A nanobody against LAMTOR5 from Pezizales

The binder covers a surface where a helix near the start of the target chain lies beside a set of strands and their loops. That target is late endosomal/lysosomal adaptor and MAPK and MTOR activator 5 (LAMTOR5) from Pezizales fungi, or possibly one domain of it. However plausible they seem, all structures and binding effects here are computed, not measured.

The target: MDPSAITRFLDGVMASPSVSGAILINAQDGLCLGATGKAREDDAPQLLVASRKACDQDGVGCVQIRGGKVSLQLGEKVLVGVFKDV

The starting nanobody: QVQLVESGGGSVQAGGSLRLSCAASGSTLEDRAVGWFRQAPGKEREGVAALVGGIGLTYYANSVKGRFTVSLDNAKNTVYLQMNSLKPEDTALYYCAAMPGFGFGGRRPELYAYWGQGTQVTVSA

Co-folded model of the target and the binder:
Amino acid sequence: MDPSAITRFLDGVMASPSVSGAILINAQDGLCLGATGKAREDDAPQLLVASRKACDQDGVGCVQIRGGKVSLQLGEKVLVGVFKDV
Amino acid sequence: QVQLVESGGGSVQAGGSLRLSCAASGSTLEDRAVGWFRQAPGKEREGVAALVGGIGLTYYANSVKGRFTVSLDNAKNTVYLQMNSLKPEDTALYYCAAMPGFGFGGRRPELYAYWGQGTQVTVSA
């Protein structure tokens, strides 16, 4: 995966209102591919595990970690987490 | 400001294969969510597959998993839908769509701003 593509995607997500963090995770092994804002690299294992229960058939879910809400999008190879205020 | 043109539709017998193309102009697709949607007569439009090519994010409807593959060719600014093991129930008008900016839309059509005109796929028994 191209590191500059990861940076562009995360920066683009962070530009949206109410977004306080973003993280990309390898859905197969749980490796953090990038994290920014309130997201931490060590959030990746917990978010991958949670996504398997919280995400619907379209790969969409929402969980709470560390007192915040994280919107999830689970794909075949990549999990996206978006941290939102409130 | 993004124009999308689908091609590659046609008629095929069950079990056959087709590859749909969605060529974009006006902006690059690499960092956008691009989705494939379909609508059969008398049915609601449904999401088939989606991709954010730069990060490798893909989604598939359960009815097409293992048979359809979405991919991006950055050099041609074109998204493909490879459709294998086609069934009569895959018969529909197929659309590609793109989000207006960065983000993820999955198979949710309301998040997509740019739509092509569609290409017909007909699968005979």

Numbering runs straight along each chain, with no antibody scheme. Each round mutates the best design so far and is compared with it. Mutated residues are always the binder's, and the residues they touch are the target's.

We begin in CDR2, where Gly56 grazes the target's Met1, Lys77 and Val78. What is the verdict on aspartate in place of Gly56?

Prediction: no real change in binding, so we keep the starting design. Aspartate brushes the same residues and forms no salt bridge with Lys77. A nearby opposite charge does not guarantee a partnership.

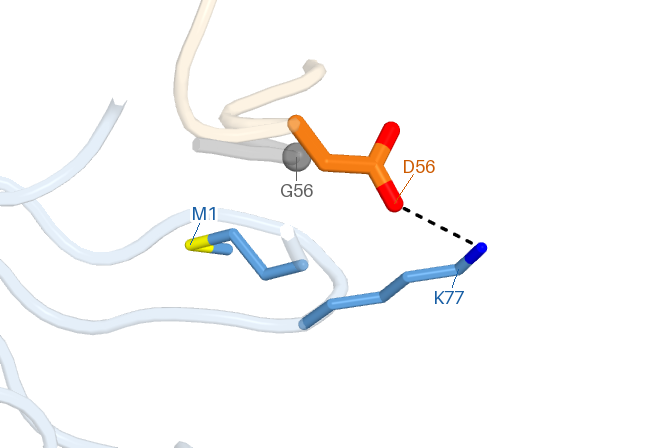
Aspartate in place of Gly56 near Met1 and Lys77, with the old side chain gray, the new one orange and target residues blue. Here and below, any dashes link polar atoms that lie close in one sampled model; the text goes by what most predictions agree on, which may be fewer bonds.

Gly106, in CDR3, has no steady contact with the target. Would asparagine in place of Gly106 be an upgrade?

Prediction: more of a wash, and glycine stays. Asparagine only skims Asp58, Val60 and Gln73. Elsewhere the binder's Lys65 gains a salt bridge to the target's Glu76, without evident benefit.

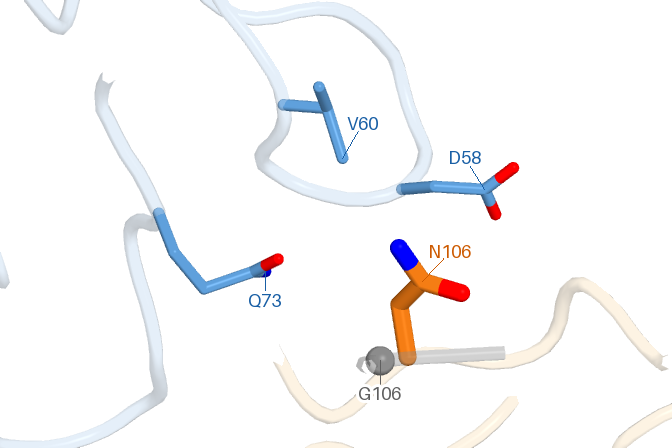
Asparagine in place of Gly106, with the target's Asp58, Val60 and Gln73.

Tyr59, in CDR2, rests against the target's Gln73 and hydrogen-bonds to it. Is glutamate in place of Tyr59 a favorable change?

Prediction: no, unfavorable, and we discard it. The variant has no reliable pose from which to read contacts. Plausibly it suffers from losing a broad ring and bringing negative charge near the target's Asp58.

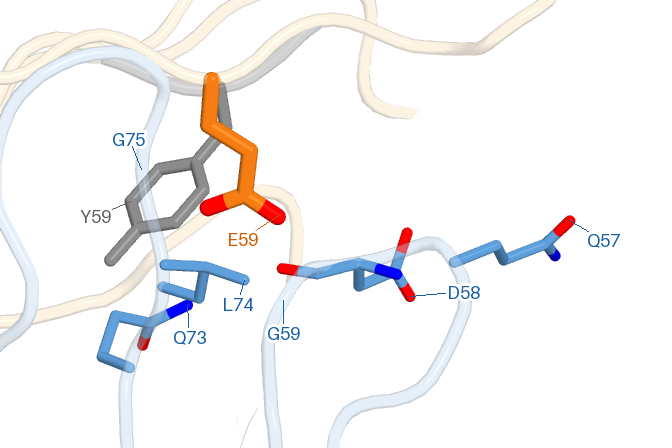
Glutamate in place of Tyr59, overlaid on the earlier pose near the target's Asp58 and Gln73.

Gly54, in CDR2, lightly touches the target's Met1 and Ala5. What is the consequence of leucine in place of Gly54?

Prediction: none, so the starting design stands. Leucine settles against Ala5, Arg8 and Phe9 on the helix, yet these contacts bring no clear gain. More contact need not mean a better design.

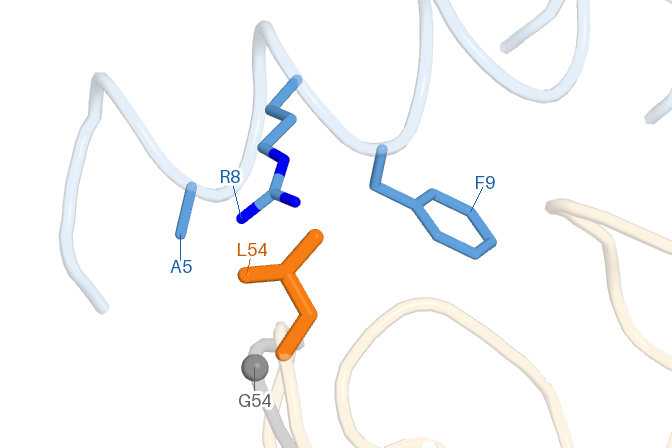
Leucine in place of Gly54, with the target's Ala5, Arg8 and Phe9.

Glu30, in CDR1, forms a salt bridge with the target's Arg8, though it also lies near the like charge of Asp2. Arg107, in CDR3, leans on Asp58 and pairs with its charge. Can tryptophan in place of Glu30, together with threonine in place of Arg107, out-bind the best design so far?

Prediction: no, it falls short and is dropped. Its placement on the target is uncertain. Neither new side chain can form a salt bridge, a likely cost, but we cannot divide the blame.

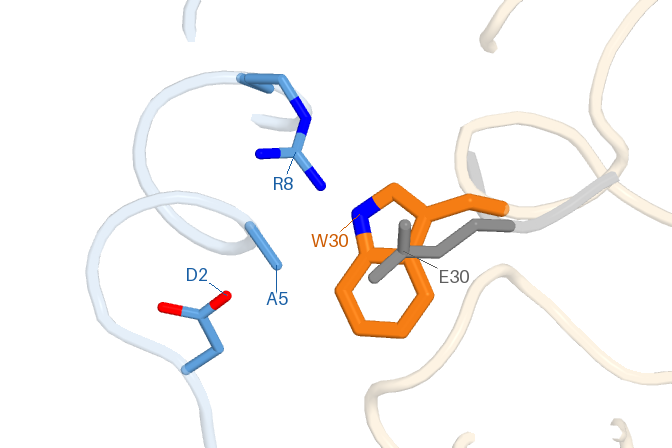
Tryptophan in place of Glu30, overlaid on the earlier pose beside the target's Asp2, Ala5 and Arg8.

On the target's strands, CDR2's Leu57 contacts Gln73, Val78 and Val80, while CDR3's Phe104 contacts Gln73, Val80 and Val82. Does methionine in place of Leu57, with proline in place of Phe104, compromise binding?

Prediction: no, it is an improvement, and both mutations go forward. Methionine keeps leucine's partners, proline meets Phe9, Gln73 and Val80, and the binder's Lys65 pairs with the target's Glu76. Flexible methionine may fit better, or proline may steady the loop; this round cannot separate them.

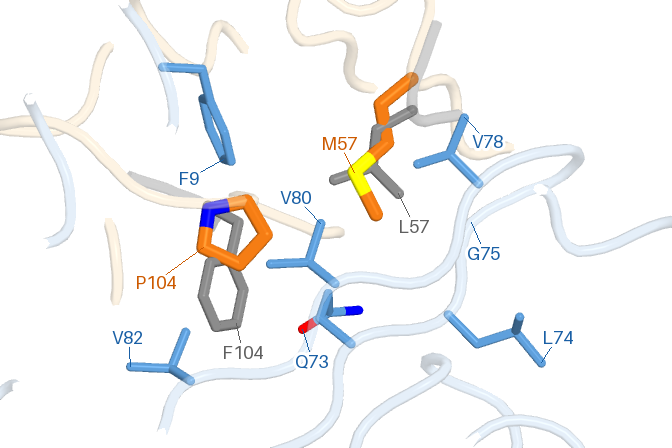
Methionine in place of Leu57 and proline in place of Phe104, with target residues including Phe9, Gln73, Val78 and Val80.

Ile55, in CDR2, nestles against the target's Phe9 and Leu24. What is the verdict on leucine in place of Ile55?

Prediction: much weaker binding, so isoleucine stays. No dependable pose emerges. The two side chains are equally large and similarly oily, but isoleucine branches closer to the backbone, which suggests that shape matters here.

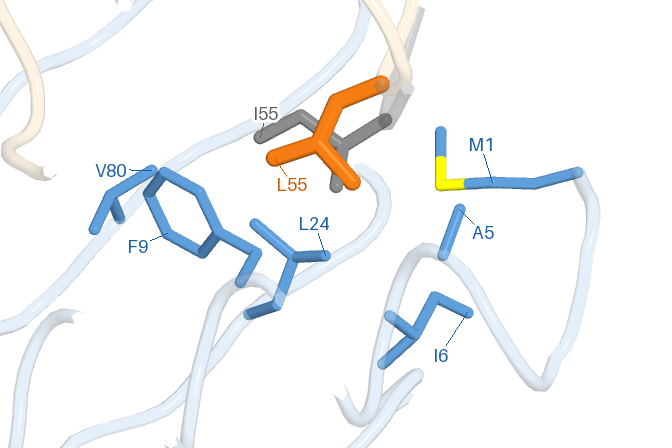
Leucine in place of Ile55, with target residues including Ile6, Phe9 and Leu24.

Arg108, in CDR3, forms salt bridges with the target's Asp56 and Asp58 and lies against Asp58 and Val60. Suppose we put isoleucine in place of Arg108: is that an upgrade?

Prediction: no, a severe downgrade, and we leave it behind. The complex cannot be modelled with confidence. A short hydrocarbon side chain offers this acidic loop neither arginine's reach nor its charge, which probably explains the loss.

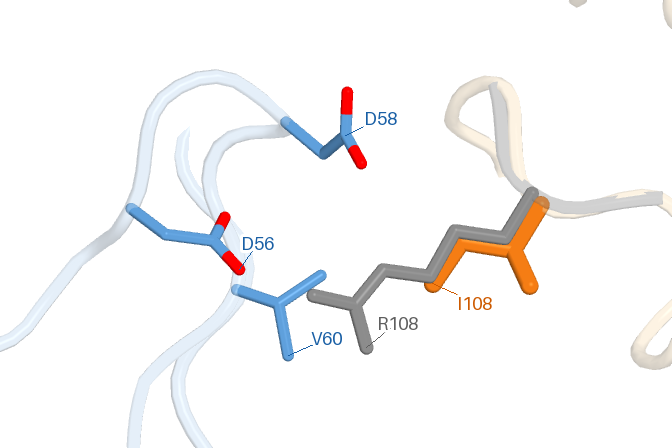
Isoleucine in place of Arg108, overlaid on the earlier pose by the target's Asp56, Asp58 and Val60.

Gly103, in CDR3, just brushes Phe9 and Val13 on the target's helix. Would phenylalanine in place of Gly103 favor binding?

Prediction: no, it is unfavorable, and glycine remains. The ring reaches Val82, but the binder's Tyr59 loses its packing against Gln73, and Pro104 loses Val80. The added bulk seems to displace its neighbors.

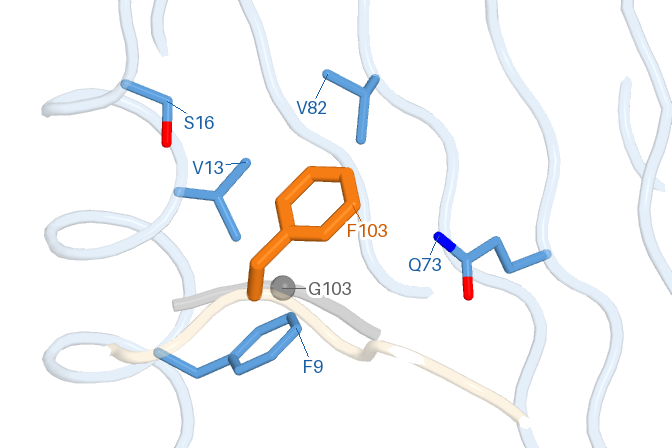
Phenylalanine in place of Gly103, with target residues including Phe9, Val13 and Val82.

Return to Met57, lying across the target's Gln73, Val78 and Val80. What verdict describes the effect of phenylalanine in place of Met57?

Prediction: improvement, and this becomes the best design so far. The ring keeps those partners and adds Leu74 and Gly75, so a broad, flat side chain appears to suit the strand surface. The binder also readjusts: Tyr59 shifts from the target's Gln73 and Gly75 to Asp58, Asp31 settles against Arg8, and Arg108 leaves Val60.

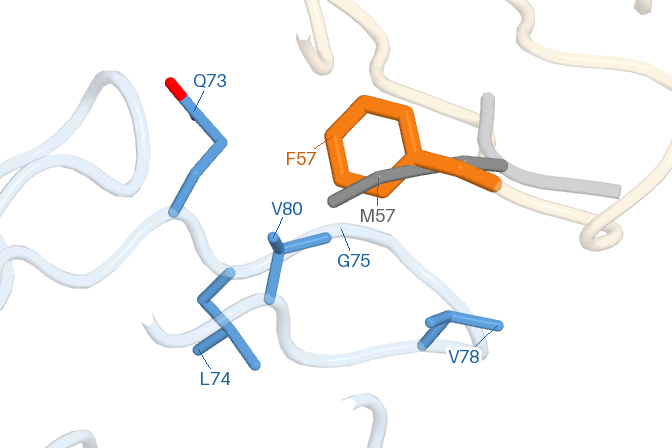
Phenylalanine in place of Met57, with the target's Gln73, Leu74, Gly75, Val78 and Val80.

Phe57 now covers that patch, and Tyr59 touches and hydrogen-bonds to the target's Asp58. Can glycine in place of Phe57, plus lysine in place of Tyr59, out-bind this design?

Prediction: no, it falls far short, and both rings stay. There is no trustworthy pose. Lysine might in principle pair with Asp58, but removing both aromatic side chains probably strips away too much packing.

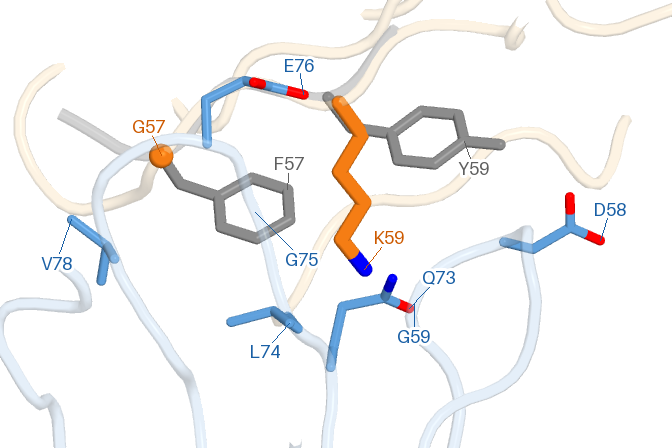
Glycine in place of Phe57 and lysine in place of Tyr59, overlaid on the earlier pose near the target's Asp58, Gln73 and Val78.

Glu30 still pairs with the target's Arg8 near Asp2, and Ile55 contacts Ile6, Phe9 and Leu24. Does aspartate in place of Glu30, with leucine in place of Ile55, compromise binding?

Prediction: yes, severely, and neither is kept. Again the pose is unresolved. Leucine alone did comparable harm earlier, so it could account for this result, and we learn little about the shorter acid.

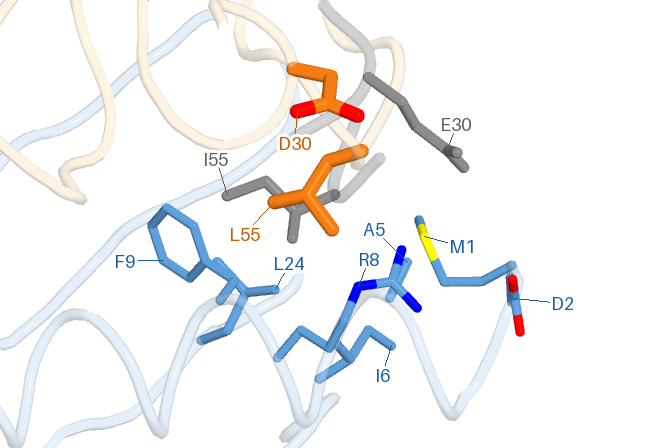
Leucine in place of Ile55 and aspartate in place of Glu30, with target residues including Arg8, Phe9 and Leu24.

Gly54 still grazes the target's Met1 and Ala5, but the binder around it has changed. What is the verdict now on leucine in place of Gly54?

Prediction: weaker binding, so we keep glycine. Leucine again meets Ala5, Arg8 and Phe9, but this time the binder's Glu30 loses its salt bridge to Arg8, and Asp31 its packing there. Leucine may compete with CDR1 for that arginine, at a cost that depends on the rest of the design.

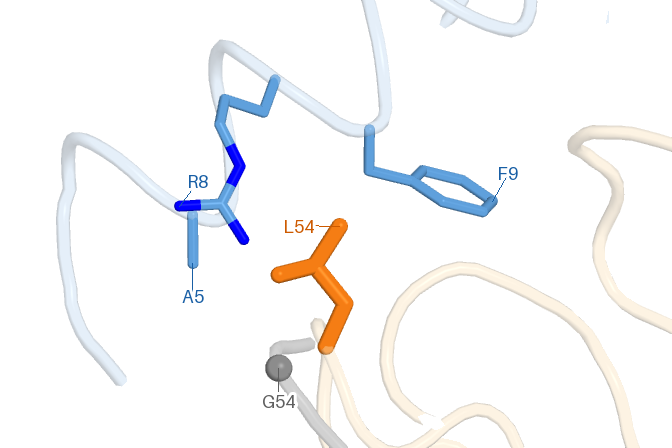
Leucine in place of Gly54, beside the target's Ala5, Arg8 and Phe9.

Gly106 remains without a steady partner. Would leucine in place of Gly106 be an upgrade?

Prediction: yes, an upgrade, and we carry it forward. Leucine lies against the target's Gln73 and hydrogen-bonds to it through the backbone. The binder's Phe102 trades Gly12 for Gln73 and Val80, and Pro104 gains Ser71. The nonpolar side chain may seat the loop in a way asparagine did not, though asparagine was tried in an earlier design.

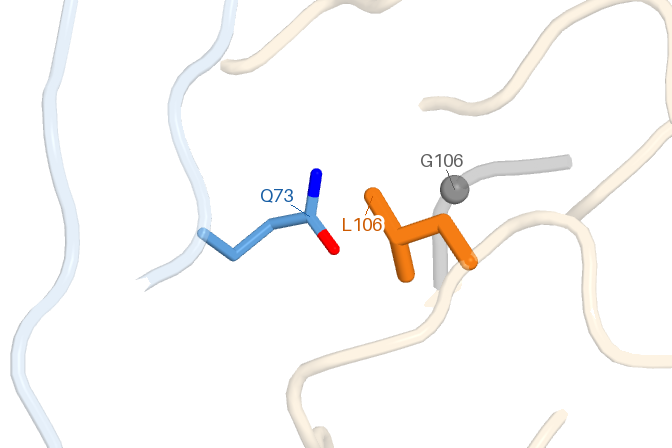
Leucine in place of Gly106, with the target's Gln73.

Ile55 sits among the target's Met1, Ile6, Phe9 and Leu24, while Arg107 holds its salt bridge to Asp58. Is glutamate in place of Ile55, combined with isoleucine in place of Arg107, favorable?

Prediction: no, strongly unfavorable, and we reject the pair. No convincing pose is found. One mutation puts charge into an oily site and the other removes a charge partner, so either could be responsible.

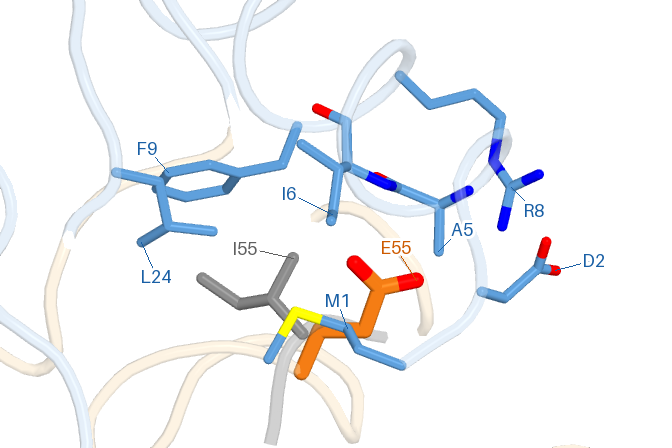
Glutamate in place of Ile55, overlaid on the earlier pose among the target's Met1, Ile6, Phe9 and Leu24.

In CDR3, Phe102 spans the target's Phe9, Val13, Gln73 and Val80, and Pro104 rests on Ser71, Leu72, Gln73 and Val82. What word sums up alanine in place of both Phe102 and Pro104?

Prediction: decline, a steep one, so both are restored. Ala102 retains only Phe9, and Ala104 merely skims Val13, Val80 and Val82. Despite some new contacts elsewhere, the binder's Glu30 loses its bridge to Arg8, and Phe57 slips off Leu74 and Gly75. Together, the larger residues seem to fill the space between helix and strands and hold the binder in position.

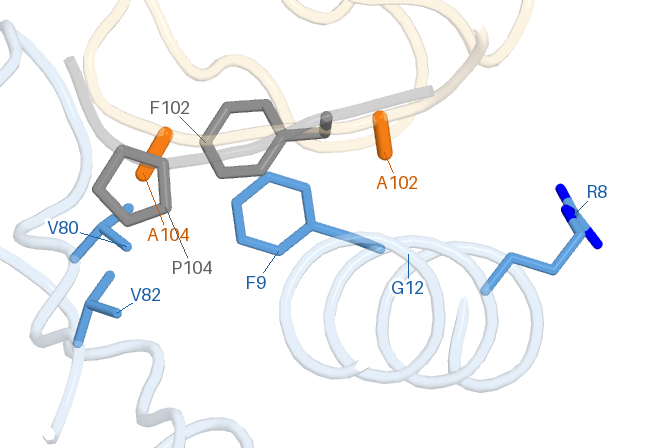
Alanine in place of Phe102 and Pro104, with the old binder overlaid on the new pose near the target's Phe9, Val80 and Val82.

Tyr59 leans on the target's Asp58 and hydrogen-bonds to it. Can phenylalanine in place of Tyr59 out-bind the best design so far?

Prediction: yes, it can, and we adopt it. The ring still rests on Asp58, without the hydrogen bond. Taken with the glutamate result, this suggests the ring matters more than the hydroxyl, although the contacts do not explain why removing it helps.

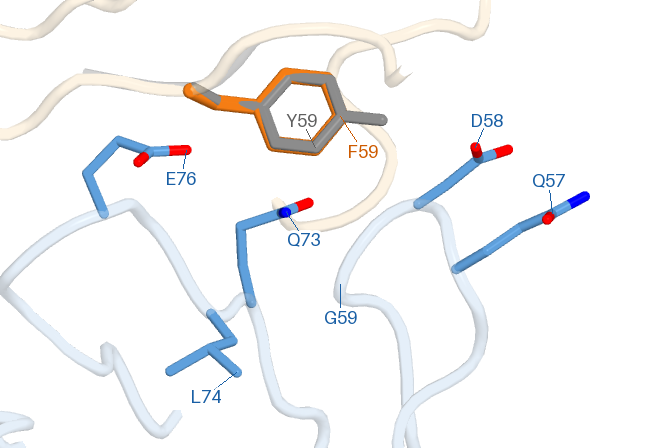
Phenylalanine in place of Tyr59, with target residues including Gln57, Asp58 and Gln73.

Arg107 both presses against the target's Asp58 and pairs with its charge. Does leucine in place of Arg107 compromise binding?

Prediction: yes, it does, and arginine stays. Leucine hardly reaches Asp58, and the binder's Thr58 and Tyr60 lose their hold on the target's Glu76. This single mutation points to a need for arginine's charge and reach, consistent with both earlier paired mutations that removed it.

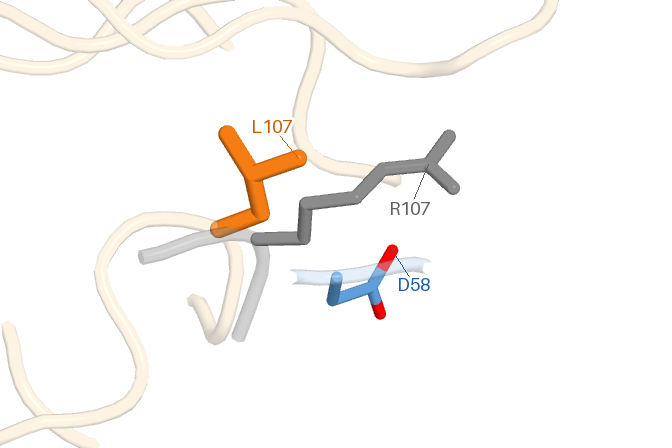
Leucine in place of Arg107, with the target's Asp58.

The best design overall carries Phe57, Phe59, Pro104 and Leu106. It is predicted to bind far better than the start, with a confidently modelled interface.

Its sequence: QVQLVESGGGSVQAGGSLRLSCAASGSTLEDRAVGWFRQAPGKEREGVAALVGGIGFTFYANSVKGRFTVSLDNAKNTVYLQMNSLKPEDTALYYCAAMPGFGPGLRRPELYAYWGQGTQVTVSA

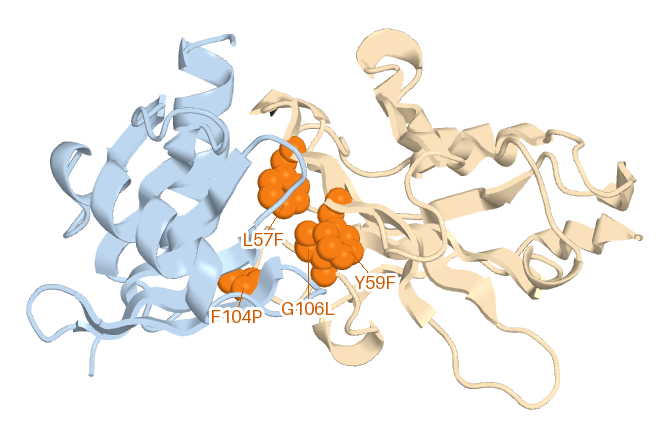
The whole final complex, with the target pale blue, the binder pale orange and side chains that differ from the start as orange spheres.

So what does this target want? The predictions favor a well-fitted nonpolar center. That means isoleucine at binder position 55 against the target's Ile6, Phe9 and Leu24, an aromatic ring at 57 across the strands, Phe102 and Pro104 together between helix and strands, and leucine at 106 against Gln73. At 59 they favor phenylalanine over tyrosine.

Around that center, they favor arginines at 107 and 108 facing the target's acidic loop at Asp58. The favored design also keeps Glu30 and Asp31 paired with the target's Arg8, and a backbone hydrogen bond from Thr58 to the target's Glu76, though neither feature is tested alone. The predictions argue against adding bulk at Gly54 or Gly103, putting acid at 59, stripping the central side chains, trading those arginines for hydrocarbon, or treating leucine as interchangeable with Ile55.